The target is a YhcH/YjgK/YiaL family protein from Clostridia.

Target sequence: MIIAGLNSLAPYKAISKNMSLAIEYLERIDLESLEDGKYSIDGDDVYAVVSTYMTREHNESKYENHRNYIDIQCLICGEELVFCNQSYTMERDGDYNTINDKLNFKDKSGEITIHLKPGLASIFYPNDAHKACCKIGDEPKQVRKLLIKVKL

Starting minibinder sequence: REKLDLKDLSPEQIKELADEAFEIINAGGENAFVYFIERNYKGVTPEKLRDYYRSNGYDKMAELIDDLLNQ

Predicted starting complex, target first:
């Protein structure tokens, strides 16, 4: 996984063409001007999703990973906790879903905890099991998230 | 964005909005889906949108909404 400031992503363009397209998109867009929805960057190979939701209790969120895509997660507004483990150390919770490219895992404490907030990006590879959308403090709060899906 | 009436959607609009809804649900769950419905449609419930997708051949989308509502 990679955790970096939004203004410090340029070195990671070297990973692949699709990563370069994703990072170039982040460099040129005005995040606060985006409406919720789906945006093509390069067909199904690179695309963005902007969503609004309430953070939830930690036990109401599930660990997941993705087989065919890298996740880049950035908050436009608000804050959340993301718990992370290496997926090969995790116990599966059900089967891989080919429709949404998702495998869930049974809950456990995070080896890594990310306080995700505006100005940070979290980049999750297939081996990075992550439990996102977790509340900070006692109350659920609204967040707006930009998610970029980058095909491997 | 101008809110839509389900009866006025073209096949292309149905597909585009279904693709968006799929990603919104997977990114933010039920309350993200409620925001999506409120932003895009006039007076539509999650159940009505599920039934609409099922009748238009979007069975996988209808199943996703069912799973979301029965979690």
């Amino acid at each position: 996984m990679i955790i970096a400031g939004l203004n410090s992503l340029a070195p990671y363009k070297a990973i692949s063409k699709n990563m370069s397209l994703a990072i170039e998109y982040l460099e040129r867009i005005d995040l606060e001007s985006l409406e919720d929805g789906k945006y093509s960057i390069d067909g199904d190979d690179v695309y963005a999703v902007v969503s609004t939701y309430m953070t939830r209790e930690h036990n109401e969120s599930k660990y997941e990973n993705h087989r065919n895509y890298i996740d880049i997660q950035c908050l436009i507004c608000g804050e959340e906790l993301v718990f992370c483990n290496q997926s090969y150390t995790m116990e599966r919770d059900g089967d891989y879903n080919t429709i949404n490219d998702k495998l869930n895992f049974k809950d456990k404490s995070g080896e890594i905890t990310i306080h995700l907030k505006p100005g940070l990006a979290s980049i999750f590879y297939p081996n990075d099991a992550h439990k996102a959308c977790c509340k900070i403090g006692d109350e659920p709060k609204q967040v707006r998230k930009l998610l970029i899906k980058v095909k491997l | 964005r101008e809110k839509l009436d389900l009866k006025d959607l073209s096949p292309e609009q149905i597909k585009e909005l279904a693709d968006e809804a799929f990603e919104i649900i997977n990114a933010g769950g039920e309350n993200a889906f409620v925001y999506f419905i409120e932003r895009n449609y006039k007076g539509v419930t999650p159940e009505k949108l599920r039934d609409y997708y099922r009748s238009n051949g979007y069975d996988k989308m209808a199943e996703l909404i069912d799973d979301l509502l029965n979690q």

Every structure and outcome here is a computed prediction, and none has been checked by experiment.

Round 1 makes the changes E20D, F22H, N31L and R39Y, and the variant ranks far below the starting design. Originally, the binder's Glu20 lies against target Gly37 and Lys38, its Phe22 against target Ile99 and Asn100, and its Arg39 against target Asp36, while its Asn31 hydrogen-bonds to the backbone of target Met54. The variant has no reliable placement. Leucine's side chain cannot hydrogen-bond, but any of the changes could be responsible.

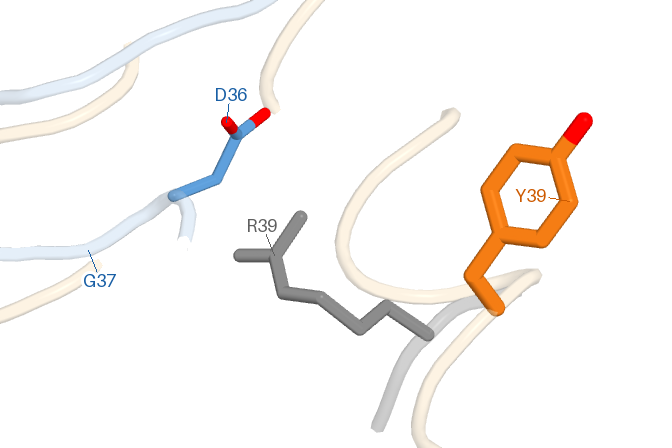
R39Y is overlaid on the earlier pose near target Asp36 and Gly37, with the old side chain gray, the new one orange and target residues blue. Here and below, any dashes link polar atoms that lie close in one sampled model; the text counts only contacts that most of the models share.

Round 2 tries G28W on the starting design, and predicted affinity decreases sharply. Binder Gly28, at the end of helix 1, hydrogen-bonds through its backbone to target Arg56. With tryptophan, no convincing complex emerges. Glycine takes little room and allows unusual backbone angles, and either property may matter here.

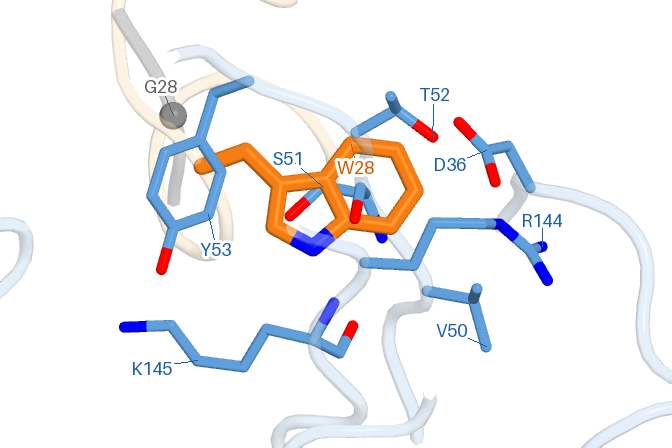
G28W is overlaid on the earlier pose, with target Ser51, Thr52 and Tyr53 among the residues drawn.

In round 3, I24Y is computed to be strongly unfavorable. The binder's Ile24, on helix 1, rests on Ser51 in a target strand, whereas the tyrosine variant cannot be placed with confidence. A long aromatic side chain probably does not fit between helix and strand.

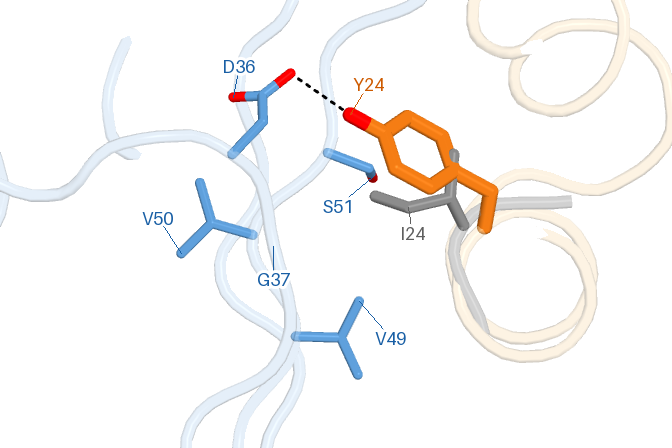
I24Y is shown with target Val49, Val50 and Ser51.

Round 4 pairs A32Q with Y35H on helix 2 and ranks much lower. Binder Ala32 only grazes target Thr52 and Tyr53, while binder Tyr35 leans on Thr52 and hydrogen-bonds to target Gln142. The new contacts are too uncertain to read. Glutamine may crowd a small space, or the shorter histidine may miss tyrosine's partners.

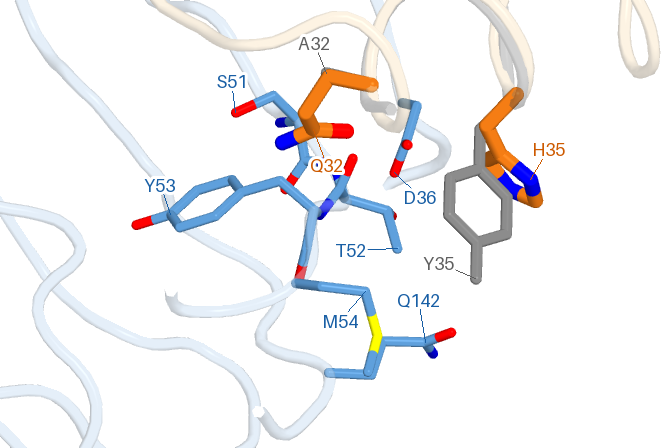
Y35H and A32Q are overlaid on the earlier pose near target Thr52, Tyr53 and Gln142.

Round 5 combines F22E, I24L, N31S and Y35F, leaving predicted affinity about the same. On the binder, Leu24 still meets target Ser51, and Ser31 preserves the hydrogen bond to the backbone of target Met54. Phe35 lacks the hydroxyl to bond with target Gln142, but now touches target Thr52, Tyr53, Met54 and Gln142. Meanwhile, binder Glu22 hardly reaches target Ile99 and Asn100, and binder Asn26 loses its hydrogen bond to Asn100. Gains and losses may cancel, and the starting design remains the best design so far.

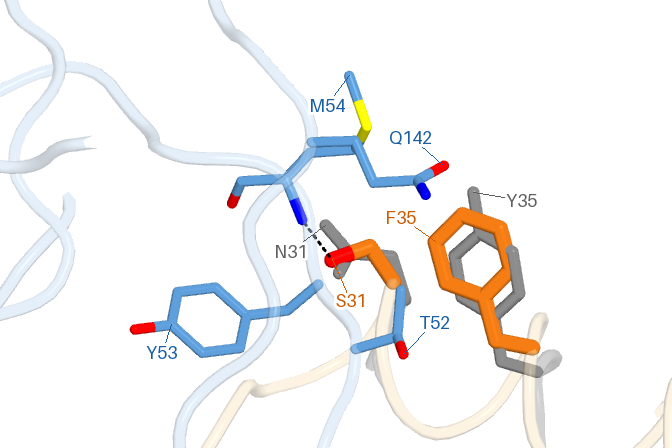
Y35F and N31S are shown with target Thr52, Tyr53, Met54 and Gln142.

With D19E, E20T, G28I and A32V in round 6, predicted affinity falls steeply. The binder's Asp19 and Glu20 originally sit by target Lys38, its Gly28 by target Arg56 and its Ala32 by target Thr52 and Tyr53. No dependable arrangement replaces this one. Bulk at position 28 is a plausible cause, given round 2, although the other changes cannot be excluded.

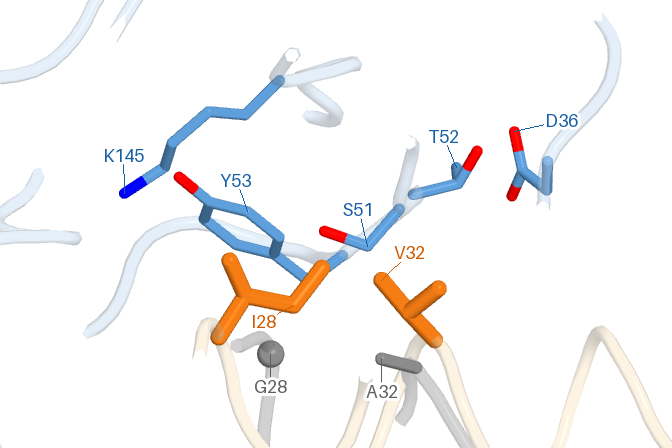
G28I and A32V are overlaid on the earlier pose near target Ser51, Thr52 and Tyr53.

Round 7 introduces E23R, N26W, N31M and Y35L, which together are computed to be highly unfavorable. Each replaced binder residue makes a hydrogen bond, to target Tyr47, Asn100, Met54 and Gln142 respectively, and the variant's position on the target is unresolved. Removing so much polar pairing may be costly, and arginine could also repel target Lys38.

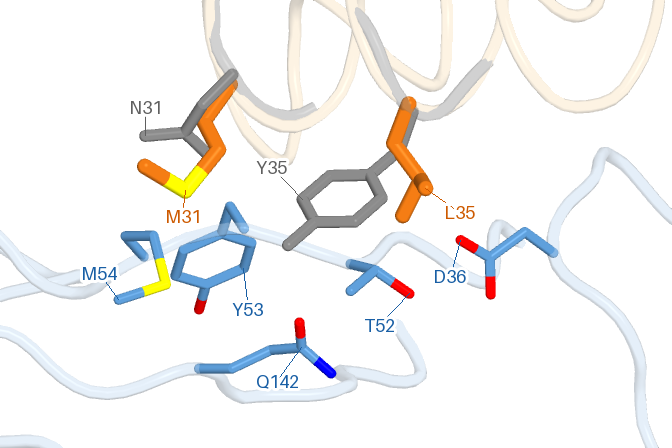
N31M and Y35L are overlaid on the earlier pose near target Thr52, Met54 and Gln142.

Round 8 tests Y52F with K60E and ranks higher, so both changes are carried forward. Binder position 52, on helix 3, has no lasting contact with the target as either residue. On helix 4, binder Glu60 lies against target Ile99 just as lysine does, and elsewhere binder Tyr35 loses its hydrogen bond to target Gln142. These contacts do not explain the gain, which might involve the binder's charge or internal packing.

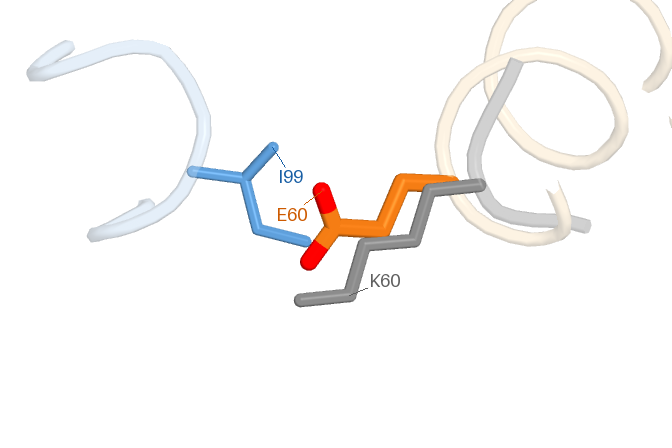
K60E is shown beside target Ile99.

Round 9 adds E20Y to this new best design so far, and predicted affinity decreases greatly. Where binder Glu20 rests on target Lys38, tyrosine meets target Asp36 and Gly37 and hydrogen-bonds to the backbones of target Gly37 and Val50. The binder shifts: its Glu23 and Arg39 gain salt bridges to target Lys38 and Asp36, its Tyr35 bonds again with target Gln142, and its Asn31 leaves target Tyr53. The ring may force a poorer overall fit, so extra contacts alone are no guarantee of improvement.

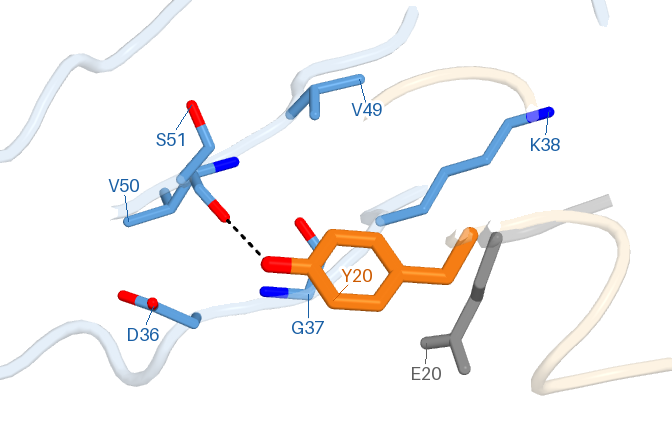
E20Y is shown with target Asp36, Gly37, Lys38 and Val50.

E23Q, in round 10, ranks far below the best design so far. Like binder Glu23, glutamine lies against target Lys38, Tyr47 and Val49, but the hydrogen bond to Tyr47 disappears. Because the shape scarcely differs, the carboxylate seems to be what matters: it accepts hydrogen bonds well and complements the nearby lysine's charge.

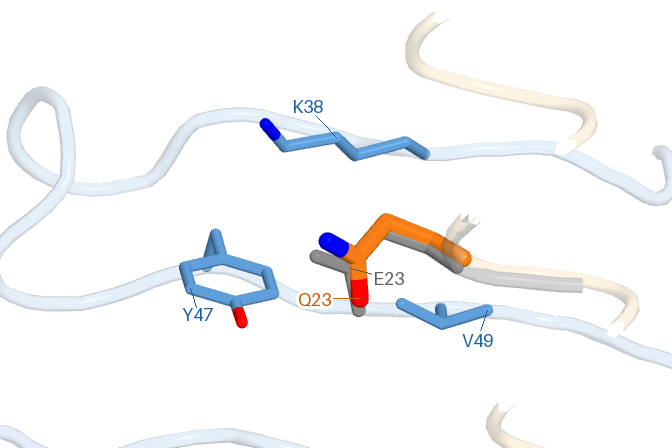
E23Q is shown with target Lys38, Tyr47 and Val49.

Round 11 makes the change E16K, and predicted affinity increases. Neither residue at this helix 1 position contacts the target consistently, but salt bridges appear between binder Arg1 and target Glu35 and between binder Glu23 and target Lys38. Reversing the charge may help indirectly, by altering the electrostatics around those pairs. Lys16 joins Phe52 and Glu60 in the best design so far.

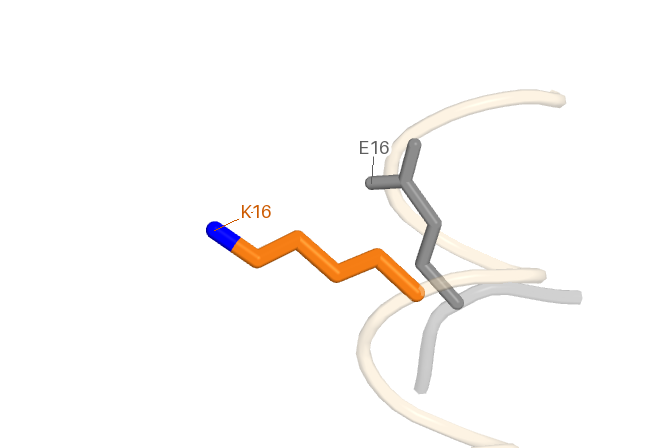
E16K is shown, with no target residue close enough to draw.

In round 12, E20M and F33L together are computed to be unfavorable. Binder Glu20 by now contacts target Gly37 and Lys38 and hydrogen-bonds to the latter's backbone, whereas methionine only brushes them. Binder position 33 has no persistent target contact either way. The lost bond or altered packing around helix 2 could account for the decline.

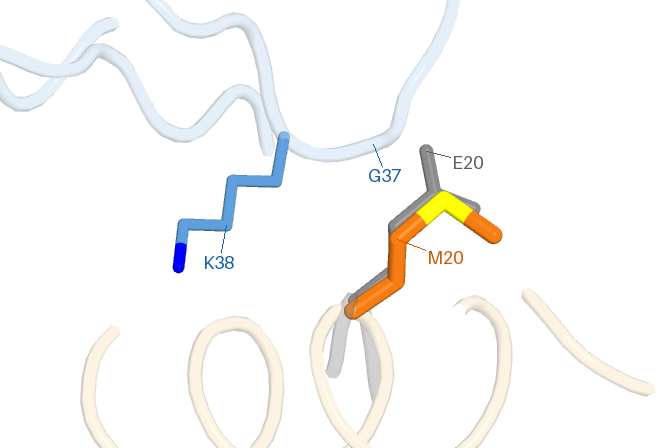
E20M is shown with target Gly37 and Lys38.

Round 13 tries N31K, which ranks much lower. Binder Asn31 sits against target Tyr53 and Met54 and bonds to the Met54 backbone. Lysine loses that bond and merely skims target Thr52 and Met54. A short polar side chain probably suits this spot, while lysine carries its amine too far out.

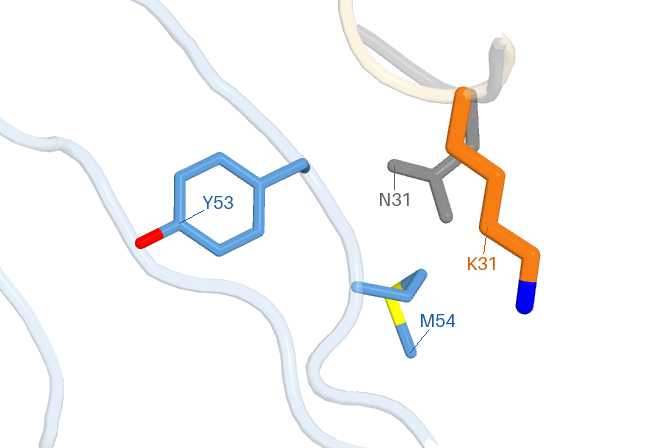
N31K is shown with target Tyr53 and Met54.

For G29S and A32G in round 14, predicted affinity drops substantially. Binder loop position 29 trades a faint contact with target Arg56 for a firmer one with target Tyr53, and position 32 loses its light touch on target Ser51. Binder Tyr35 also moves from target Thr52 to Tyr53 and Met54. Removing a loop glycine while adding one to a helix may disturb the turn into helix 2.

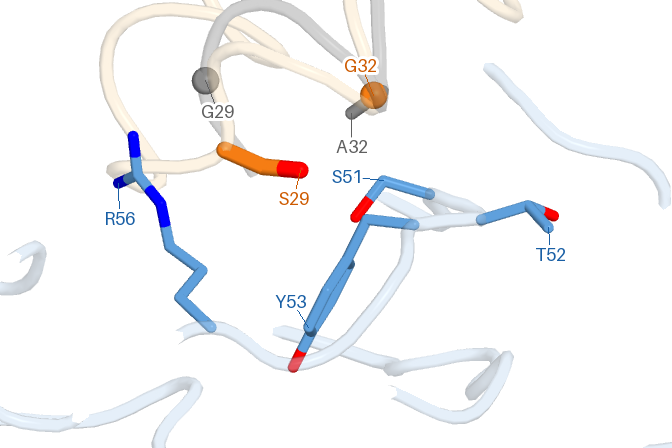
G29S and A32G are shown with target Ser51, Thr52, Tyr53 and Arg56.

Round 15 brings together G28A, G29A, N31T and Y35W, and the set is computed to be very unfavorable. Beforehand, these binder positions meet target Thr52, Tyr53, Met54 and Arg56. Afterward, no trustworthy placement is found. Losing both glycines could strain the turn, though threonine's branch or tryptophan's bulk may contribute.

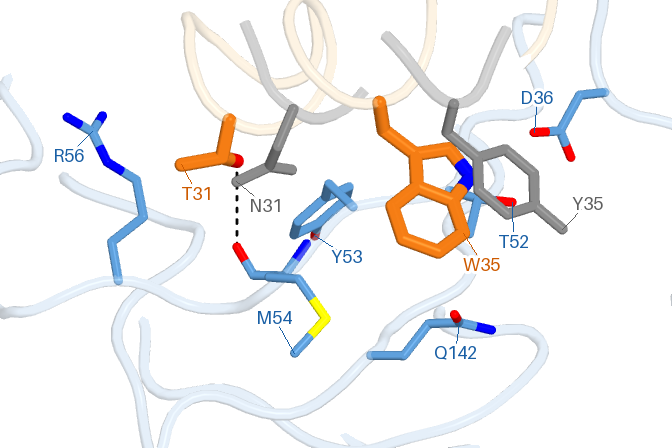
N31T and Y35W are overlaid on the earlier pose near target Thr52, Tyr53 and Met54.

With D19F in round 16, the design ranks lower. Both aspartate and phenylalanine at this binder position make only glancing contact with target Lys38, so the contacts offer little explanation. The change may give up a useful negative charge while leaving a greasy ring exposed.

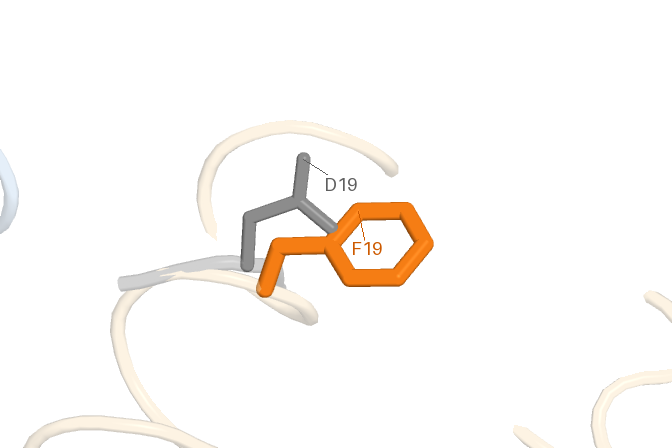
D19F is shown, with no target residue near enough to draw.

Round 17 combines E20M, N31S, N56H and M61L, and predicted affinity increases, so all are kept. Binder Met20 rests on target Gly37 but gives up glutamate's contact and backbone bond with target Lys38. Binder Ser31 keeps the contact and backbone bond with target Met54 while releasing target Tyr53. Binder positions 56 and 61 make no sustained target contact before or after. The contacts leave the gain unexplained, and no single change can be credited.

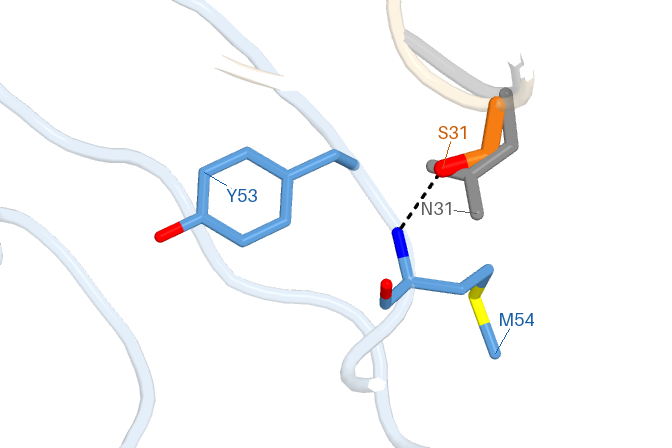
N31S is shown with target Tyr53 and Met54.

The round 17 design is the best overall, carrying E16K, E20M, N31S, Y52F, N56H, K60E and M61L. It ranks far higher than the start, and its interface is predicted with confidence.

Final sequence: REKLDLKDLSPEQIKKLADMAFEIINAGGESAFVYFIERNYKGVTPEKLRDFYRSHGYDELAELIDDLLNQ

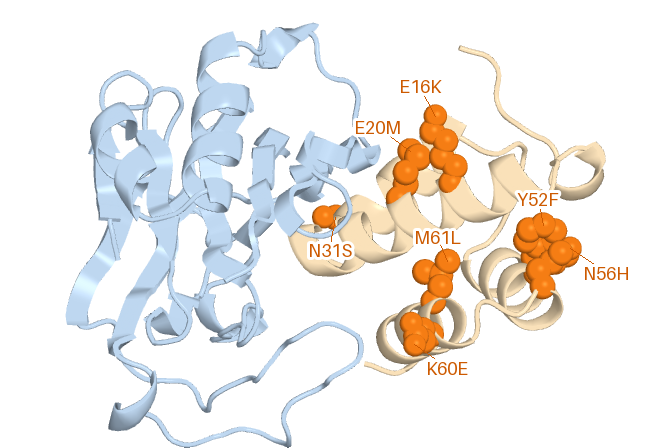
The final complex has the target in pale blue and the binder in pale orange, with side chains that differ from the start as orange spheres.

The predictions favor a binder whose first two helices meet the target's strands and neighboring loops. On helix 1, they favor a carboxylate at 23 for target Tyr47 and Lys38, an aliphatic isoleucine or perhaps leucine at 24 against target Ser51, and glycine at 28 for the backbone bond to target Arg56. The best design also keeps Phe22 and Asn26 against the target loop bearing Ile99 and Asn100, with binder Glu60 alongside, though none is tested alone. On helix 2, the preference is for a short hydrogen-bonding asparagine or serine at 31 for the backbone of target Met54, and probably tyrosine or phenylalanine at 35 over target Thr52. Outside direct contact, binder Lys16 is favored, while Phe52, His56 and Leu61 are supported only in combination, as is Met20 at the interface. The predictions argue against tyrosine at binder positions 20 or 24, phenylalanine at 19, neutralizing 23, bulk at 28, lysine at 31, and remodeling the turn into helix 2.